# Building a binder against a glutaredoxin family protein: a design review

## The target surface

The target is a glutaredoxin family protein from Actinomycetes. The binder covers a compact patch on it, made of a short helical stretch, two strand residues and the loops around them. The patch is mixed in character: an exposed tryptophan and a tyrosine at one end, acidic side chains in the middle, and a lone arginine among them.

Target sequence: MTDDRASRSEGDEAVTDPQGREHLVTLLTRAGCGACEGAKAELLALREEEPFRFEIVDVDEEASSRPGLRAEFGDRLPVVLVDGREHGYWEVDVERLRRDLRK

Starting binder sequence: NLEKYPLPMQLVITYERRRALLKIKFMFFEEHKATKKQSRPDRRLMARAEREMAILDIPINELRRQIKRLQRRIAAAIAAGEIPNSAAALQ

Co-folded model of the target and the binder:
């Protein structure tokens, strides 16, 4: 994509997303997961361009307070959720995520 | 034949079936990723891995739907007092 979507005029409102439209991105992780560290790095880099609330959840640490989290996601980490809905797993589809965050 | 098992056991078995398929899909995912990183990627190998993963997604997605149905049935059975609330927390 070489379109000048960046809108260098700073009329871009990625930083000013209204409160009700700022998405929550959740990265589900586990200790010792190299792919999870890679996904984290990609999401942090994207966050510099697109505003979103970001949380990182370790499925083993959260197992007691969130029953079923480990059973549902523990075999396919890293998992990205957007507003609680699964967006993808194993790798981050950065372009699709960028598009979905701008809605 | 899952019908002979209690609902919580049906859910455990269904998760295990999905886990088995995900392990196989992960092998193709890793093969595809490694091939893509080569200086001259073998496109036939990548296309085959893509096809195998797409084939596996069919039963994986069916199992995901079955899991959701089982979760709803378990919730209803708990609300009706037919199984203990602890049965839904298998982790």
């Amino acid at each position: 994509m070489t379109d000048d979507r960046a809108s260098r005029s700073e009329g871009d409102e990625a930083v000013t997303d209204p409160q009700g439209r700022e998405h929550l991105v959740t990265l589900l992780t586990r200790a010792g997961c190299g792919a999870c560290e890679g996904a984290k790095a990609e999401l942090l880099a994207l966050r510099e361009e697109e505003p979103f609330r970001f949380e990182i959840v370790d499925v083993d640490e959260e197992a007691s307070s969130r029953p079923g989290l480990r059973a549902e996601f523990g075999d396919r980490l890293p998992v990205v959720l957007v507003d609680g809905r699964e967006h993808g797993y194993w790798e981050v589809d950065v372009e699709r995520l960028r598009r979905d965050l701008r809605k | 034949n899952l019908e002979k098992y209690p609902l919580p056991m049906q859910l455990v078995i269904t998760y295990e079936r999905r886990r088995a398929l995900l392990k196989i899909k992960f092998m193709f995912f890793e093969e595809h990723k490694a091939t893509k990183k080569q200086s001259r990627p073998d496109r036939r190998l990548m296309a085959r891995a893509e096809r195998e993963m797409a084939i596996l997604d069919i039963p994986i997605n069916e199992l995901r739907r079955q899991i959701k149905r089982l979760q709803r049935r378990i919730a209803a059975a708990i609300a009706a007092g037919e199984i203990p609330n602890s049965a839904a927390a298998l982790q």

The structures are computed models, and every change in binding described here is a structure prediction model's estimate from the interface, not a measurement.

In the starting model, the binder's helix 1 does most of the work. Its Y15 rests against target A71, R18 pairs with target E72, and R19 pairs with target D75. Further along, L22, K25, F26 and F29 gather around target W90, with K25 also hydrogen-bonded to target Y89. From helix 2, the binder's R64 forms a salt bridge with target E86, and from helix 3, A89 sits against target P67. Binder R18 and R64 also lie near target R76, which shares their positive charge.

## Around W90 and Y89

The first mutant is K25M/F26W/Q91I. In the parent, K25 hydrogen-bonds to target Y89 and lies along target W90, F26 also covers W90, and Q91, in a loop, only grazes target G68 and A71. The mutant is strongly disfavored by the calculation, so the parent stands. None of the three new side chains is placed with confidence, so their contacts can't be read. One likely factor is that methionine cannot replace lysine's hydrogen bond to Y89.

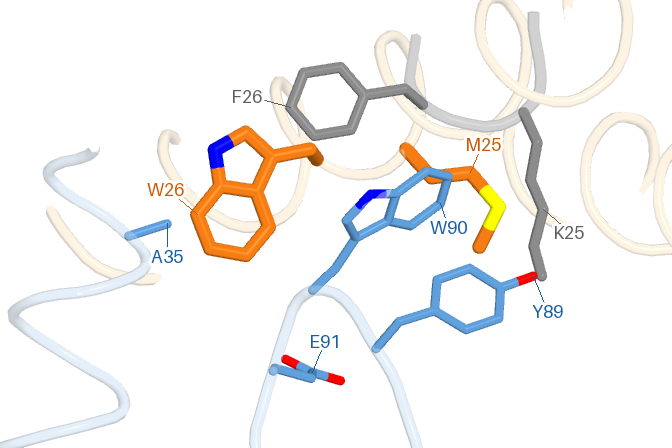
K25M and F26W laid onto the earlier design's pose, near target A35, Y89, W90 and E91; the old side chains are gray, the new ones orange and the target's residues blue. Here and below, any dashes link polar atoms that lie close in one sampled model; the text goes by what most predictions agree on, which may be fewer bonds.

The next mutant is F26H/I83L. F26 covers target W90 from helix 1, while I83 sits in a loop with no lasting contact to the target. The pair is predicted to strengthen binding, and it becomes the new parent. H26 still lies against W90, and L83 remains clear of the target. Histidine is aromatic like phenylalanine but more polar, which may suit a partly exposed site, though the two edits are not separated.

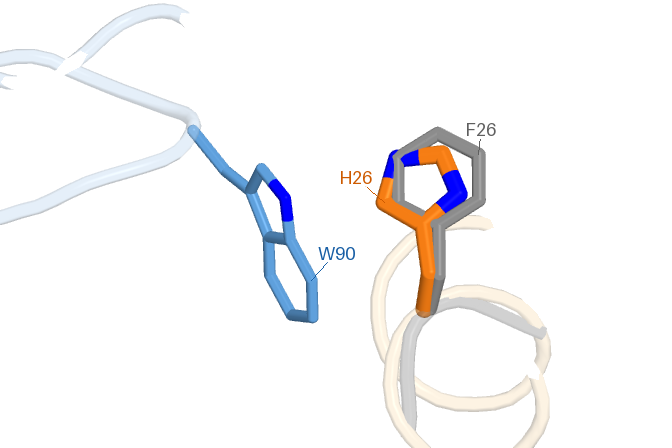
F26H beside target W90.

K23R changes a helix 1 residue that has no lasting contact with the target. It is predicted to be tolerated, with binding about the same, and the parent is kept. R23 makes no lasting contact either. The edit also preserves the positive charge, so little change is unsurprising.

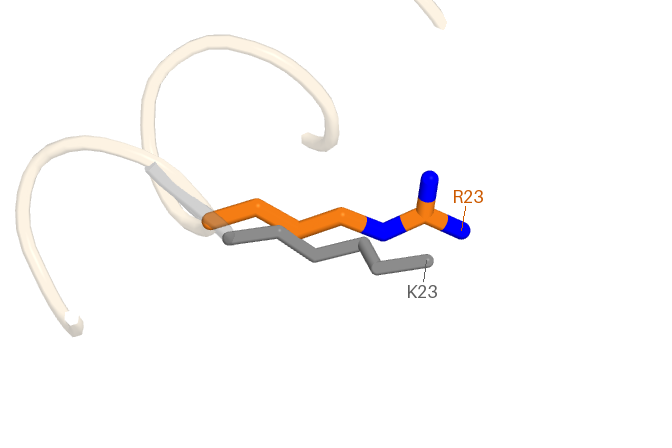
K23R on helix 1, with no target residue close enough to be drawn.

K25Q returns to the lysine that bonds to target Y89 and lies along W90, this time alone. It is predicted to be severely damaging, and the parent is unchanged. Q25 still rests on W90 but loses the bond to Y89, and the whole pose shifts. Binder Y15 gains a hydrogen bond to target D75 and K68 a salt bridge with E72, while R18 loses its salt bridge with E72 and L22 its contact with W90. Glutamine is polar but shorter and uncharged, and it probably cannot do lysine's two jobs at once.

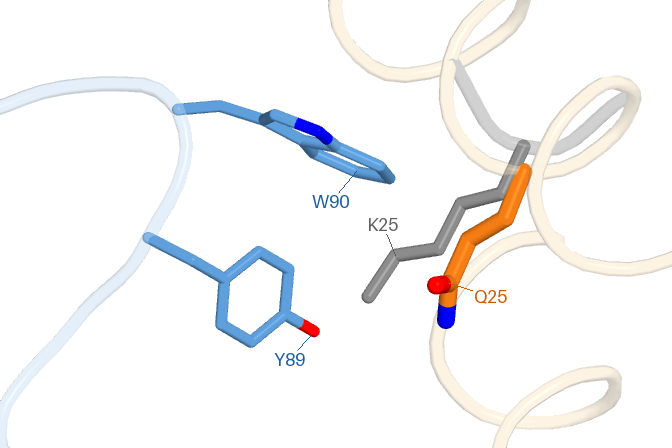
K25Q beside target Y89 and W90.

## Along helix 1, from A71 to W90

Y15R/H26K changes both ends of the helix 1 contact: Y15 rests against target A71, and H26 against target W90. The mutant is predicted to weaken binding, a plain loss, and is not carried forward. R15 keeps A71, hydrogen-bonds to the backbone of target R70 and forms a salt bridge with D75. K26 stays on W90. Binder K68 now pairs with E72, and Q71 bonds to the backbone of G68, but R18 loses its salt bridge with E72. The contacts grow overall, so they do not readily explain the loss.

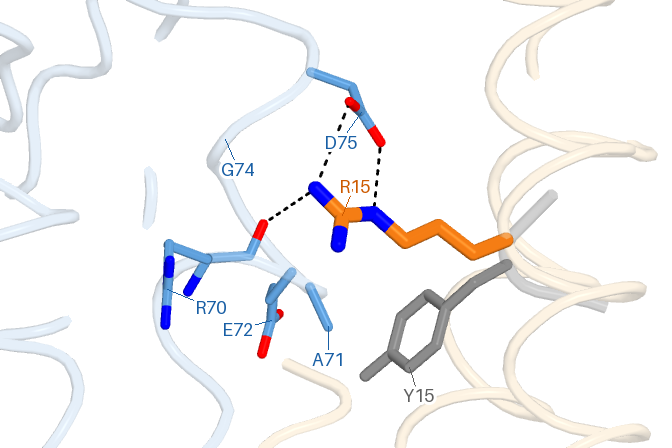
Y15R near target R70, A71, E72, G74 and D75.

K25S/F29Y alters two neighbors of target W90: K25, which also bonds to Y89, and F29, which touches both W90 and E91. The calculation shows a large predicted loss, and the parent remains in place. S25 has only a faint contact with W90, and Y29 touches W90 and target M1 but no longer E91. The pose shifts, R18 loses its salt bridge with E72, and L22 leaves W90, though binder D57 gains a hydrogen bond to Y89. Serine is probably too short to replace lysine here; the share due to F29Y is unknown.

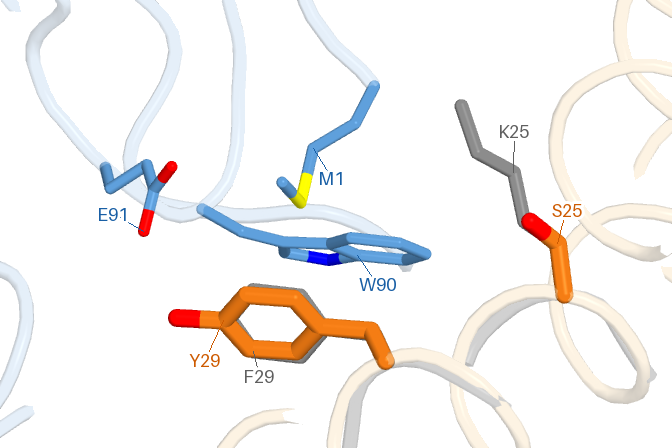
K25S and F29Y near target M1, W90 and E91, with the old binder laid onto the new pose.

Y15Q tests the tyrosine against target A71 by itself. The edit is strongly disfavored by the calculation, and the parent stays. Q15 only brushes A71, and binder R18 loses both its salt bridge with E72 and its hydrogen bond to that residue's backbone. R64 also moves away from R76. Glutamine lacks tyrosine's broad aromatic ring, which may be what holds this end of the helix in place.

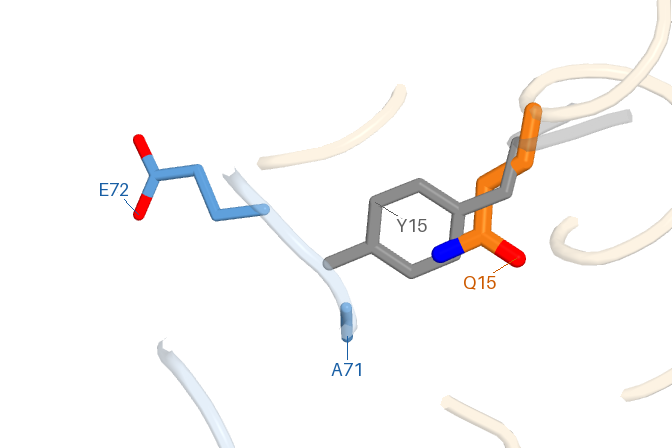
Y15Q near target A71 and E72.

Y15Q/H26K/E30M combines that edit with a change at H26, which covers target W90, and one at E30, which has no lasting contact with the target. Binding is predicted to weaken greatly, so the parent does not change. Q15 again has only a slight hold on A71, and both R18 contacts with E72 are lost. K26 keeps W90, and M30 touches nothing on the target. Y15Q alone already brings a large predicted loss, so the other two edits cannot be judged from this mutant.

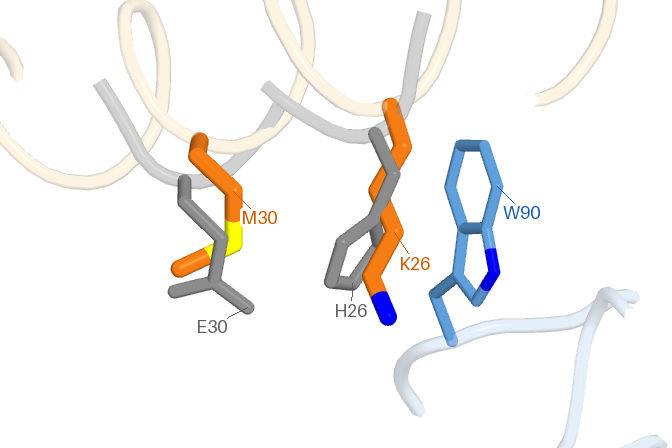
H26K and E30M, with target W90.

K25F puts an aromatic ring where lysine bonds to target Y89 and lies along W90. It is predicted to be highly damaging, and the parent is retained. The model does not place F25 with confidence. Phenylalanine might seem a good match for W90, but it cannot make lysine's hydrogen bond to Y89.

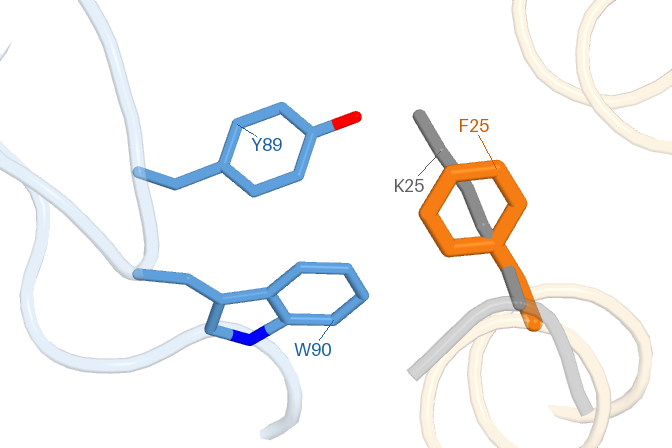
K25F near target Y89 and W90.

F29W/D57E enlarges the ring that touches target W90 and E91, and lengthens a helix 2 acid that skims target Y89. This is another large predicted loss, and the mutant is set aside. W29 still touches W90 and E91, and E57 still skims Y89. The contacts do not explain the result; the bulkier tryptophan may fit poorly, but the two edits are not separated.

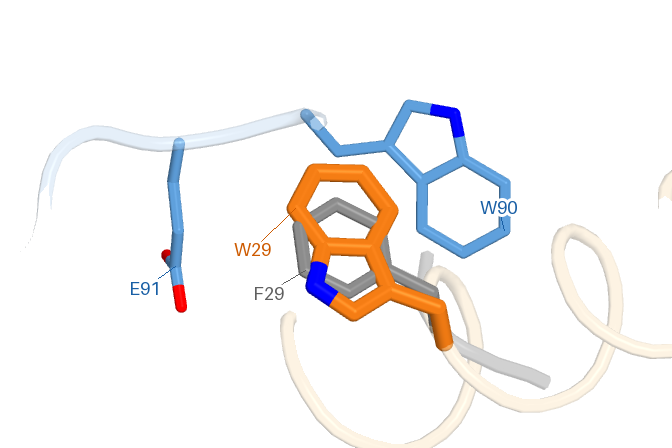
F29W near target W90 and E91.

## The charged patch: E72, D75 and R76

R18M/D57E/L90F centers on binder R18, which pairs with target E72, hydrogen-bonds to its backbone and lies near R76. D57 skims target Y89, and the binder's L90, on helix 3, has no lasting contact. The mutant is disfavored by the calculation, a plain loss, and the parent stays. M18 makes only weak contact with E72 and R76, while E57 and F90 make none that last. Uncharged methionine cannot form a salt bridge with E72, a likely part of the cost.

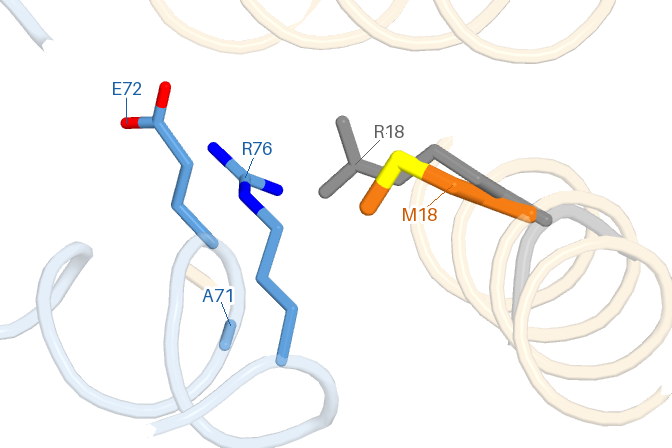
R18M near target A71, E72 and R76.

Y15K/R19H/L22V edits three contact residues on helix 1: Y15 on target A71, R19 paired with D75, and L22 against R76 and W90. The set is predicted to be very damaging, and the parent is kept. K15 loses its target contact, H19 keeps D75 through a hydrogen bond, and V22 holds the same two neighbors as before. R18 again loses both its contacts with E72. Lysine, like glutamine, offers no aromatic ring at position 15, which may matter here, though the edits come together.

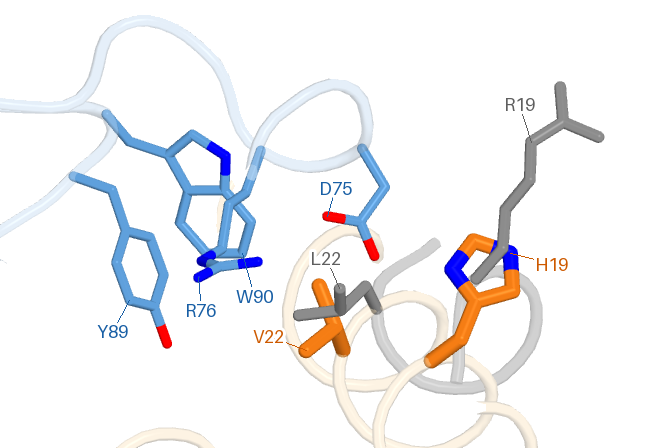
R19H and L22V near target D75, R76, Y89 and W90.

H26L/I67R changes the histidine on target W90 and a helix 2 isoleucine that lightly touches target E72. Binding is predicted to weaken greatly, and the parent is unchanged. L26 stays on W90, and R67 forms a salt bridge with E72 but also comes near R76. The pose shifts, and R18 loses its hydrogen bond to the backbone of E72. Placing another positive charge near R76 may offset the new salt bridge.

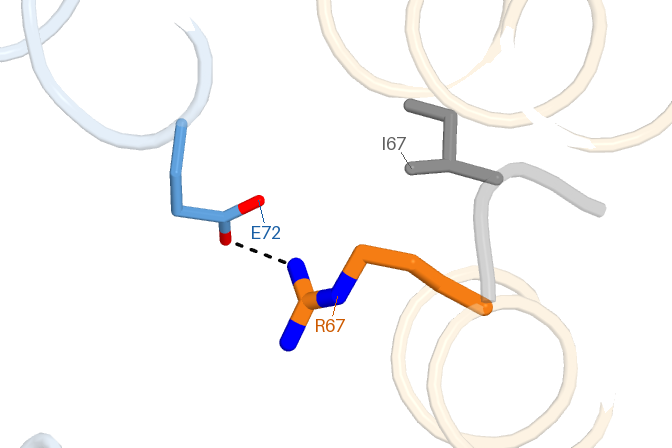
I67R near target E72.

Q71K changes a helix 2 residue with no lasting contact to the target in the parent. The single edit is predicted to be advantageous, a plain gain, and it defines the new parent. K71 forms a salt bridge with target E72. Opposite charges offer a simple likely reason.

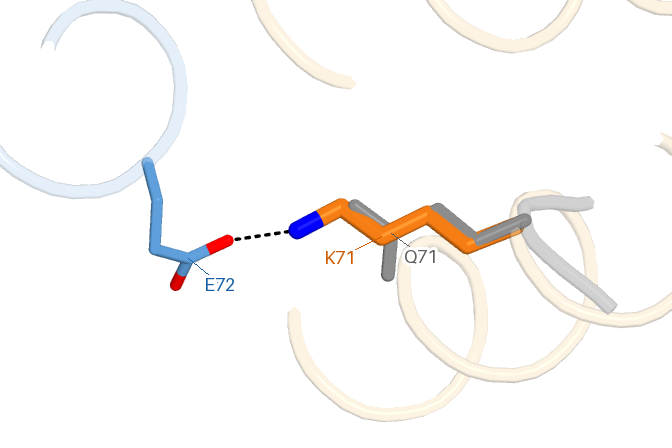
Q71K near target E72.

L21A/M27P/A87F changes two helix 1 residues and one on helix 3, none in lasting contact with the target. The mutant is favored by the calculation, a plain predicted gain, and becomes the parent. The new side chains do not touch the target either. Elsewhere, Y15 gains contact and a hydrogen bond with target E72, and R18 gains a salt bridge with D75 as R19 loses its own. The effect may be indirect, and no single edit can be credited; proline is usually a poor fit within a helix, so M27P is not a general recipe.

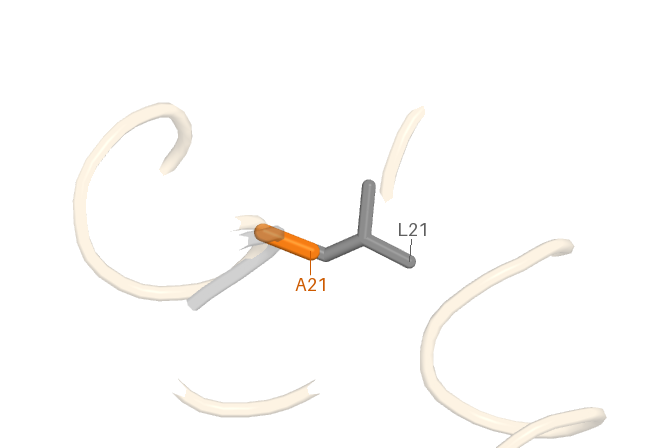
L21A on helix 1, with no target residue close enough to be drawn.

R18Y/R64E/Q91L changes R18, which now pairs with both target E72 and D75; R64, which pairs with E86; and Q91, which lightly touches G68. It is strongly disfavored by the calculation, and the parent stands. Y18 contacts and hydrogen-bonds to target R76, E64 sits near the equally negative E86, and L91 loses G68. R19 regains its salt bridge with D75, but Y15 loses its hydrogen bond to E72 and L22 its contact with D75. Giving up two positive charges beside acidic residues is the likely main problem.

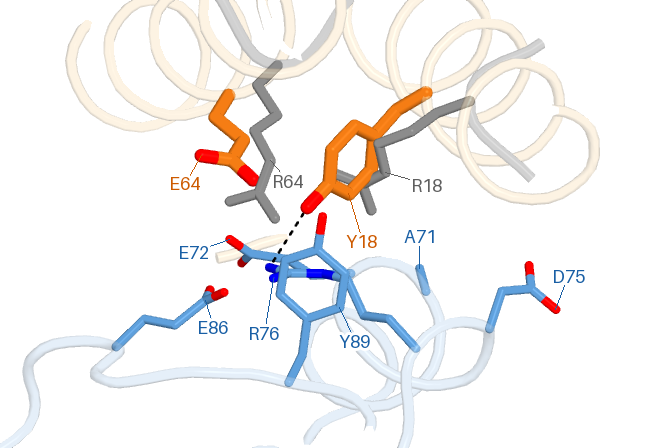
R18Y and R64E near target A71, E72, D75, R76, E86 and Y89.

## The resulting design

The overall best is the L21A/M27P/A87F mutant, which also carries F26H, I83L and Q71K. It shows a large predicted gain over the starting design, with a confidently modelled interface.

Best binder sequence: NLEKYPLPMQLVITYERRRAALKIKHPFFEEHKATKKQSRPDRRLMARAEREMAILDIPINELRRQIKRLKRRIAAAIAAGELPNSFAALQ

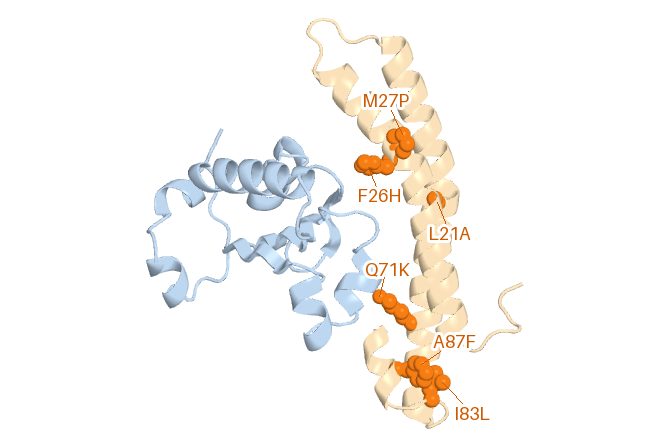
The whole complex, with the target pale blue, the binder pale orange and the side chains that differ from the start shown as orange spheres.

## What this target wants from a binder

The predictions favor a helix 1 that joins an aromatic end to a positively charged middle. Position 25 has the clearest demand: keep lysine, which reaches target Y89 and W90 together. Glutamine and phenylalanine each bring a large predicted loss alone, and methionine and serine do so in combinations.

Position 15 favors tyrosine against target A71 and E72. Glutamine fails there in the calculation by itself, and arginine and lysine appear only in weaker combinations. Positions 18 and 64 appear to need positive side chains facing E72, D75 and E86, although their replacements were never tested alone. Lysine at position 71 adds a favorable partner for E72, and this edit does stand on its own.

Around W90, histidine at position 26 and phenylalanine at position 29 belong to the best design, but neither preference is isolated. Contact with W90 is not enough: several mutants keep it and still score poorly.

The predictions advise against a neutral side chain at position 25, losing the aromatic ring at 15, or placing an acid near E86. Extra positive charge close to R76 calls for caution. Residues away from the target deserve attention too, since edits there accompany a predicted gain that direct contacts do not explain.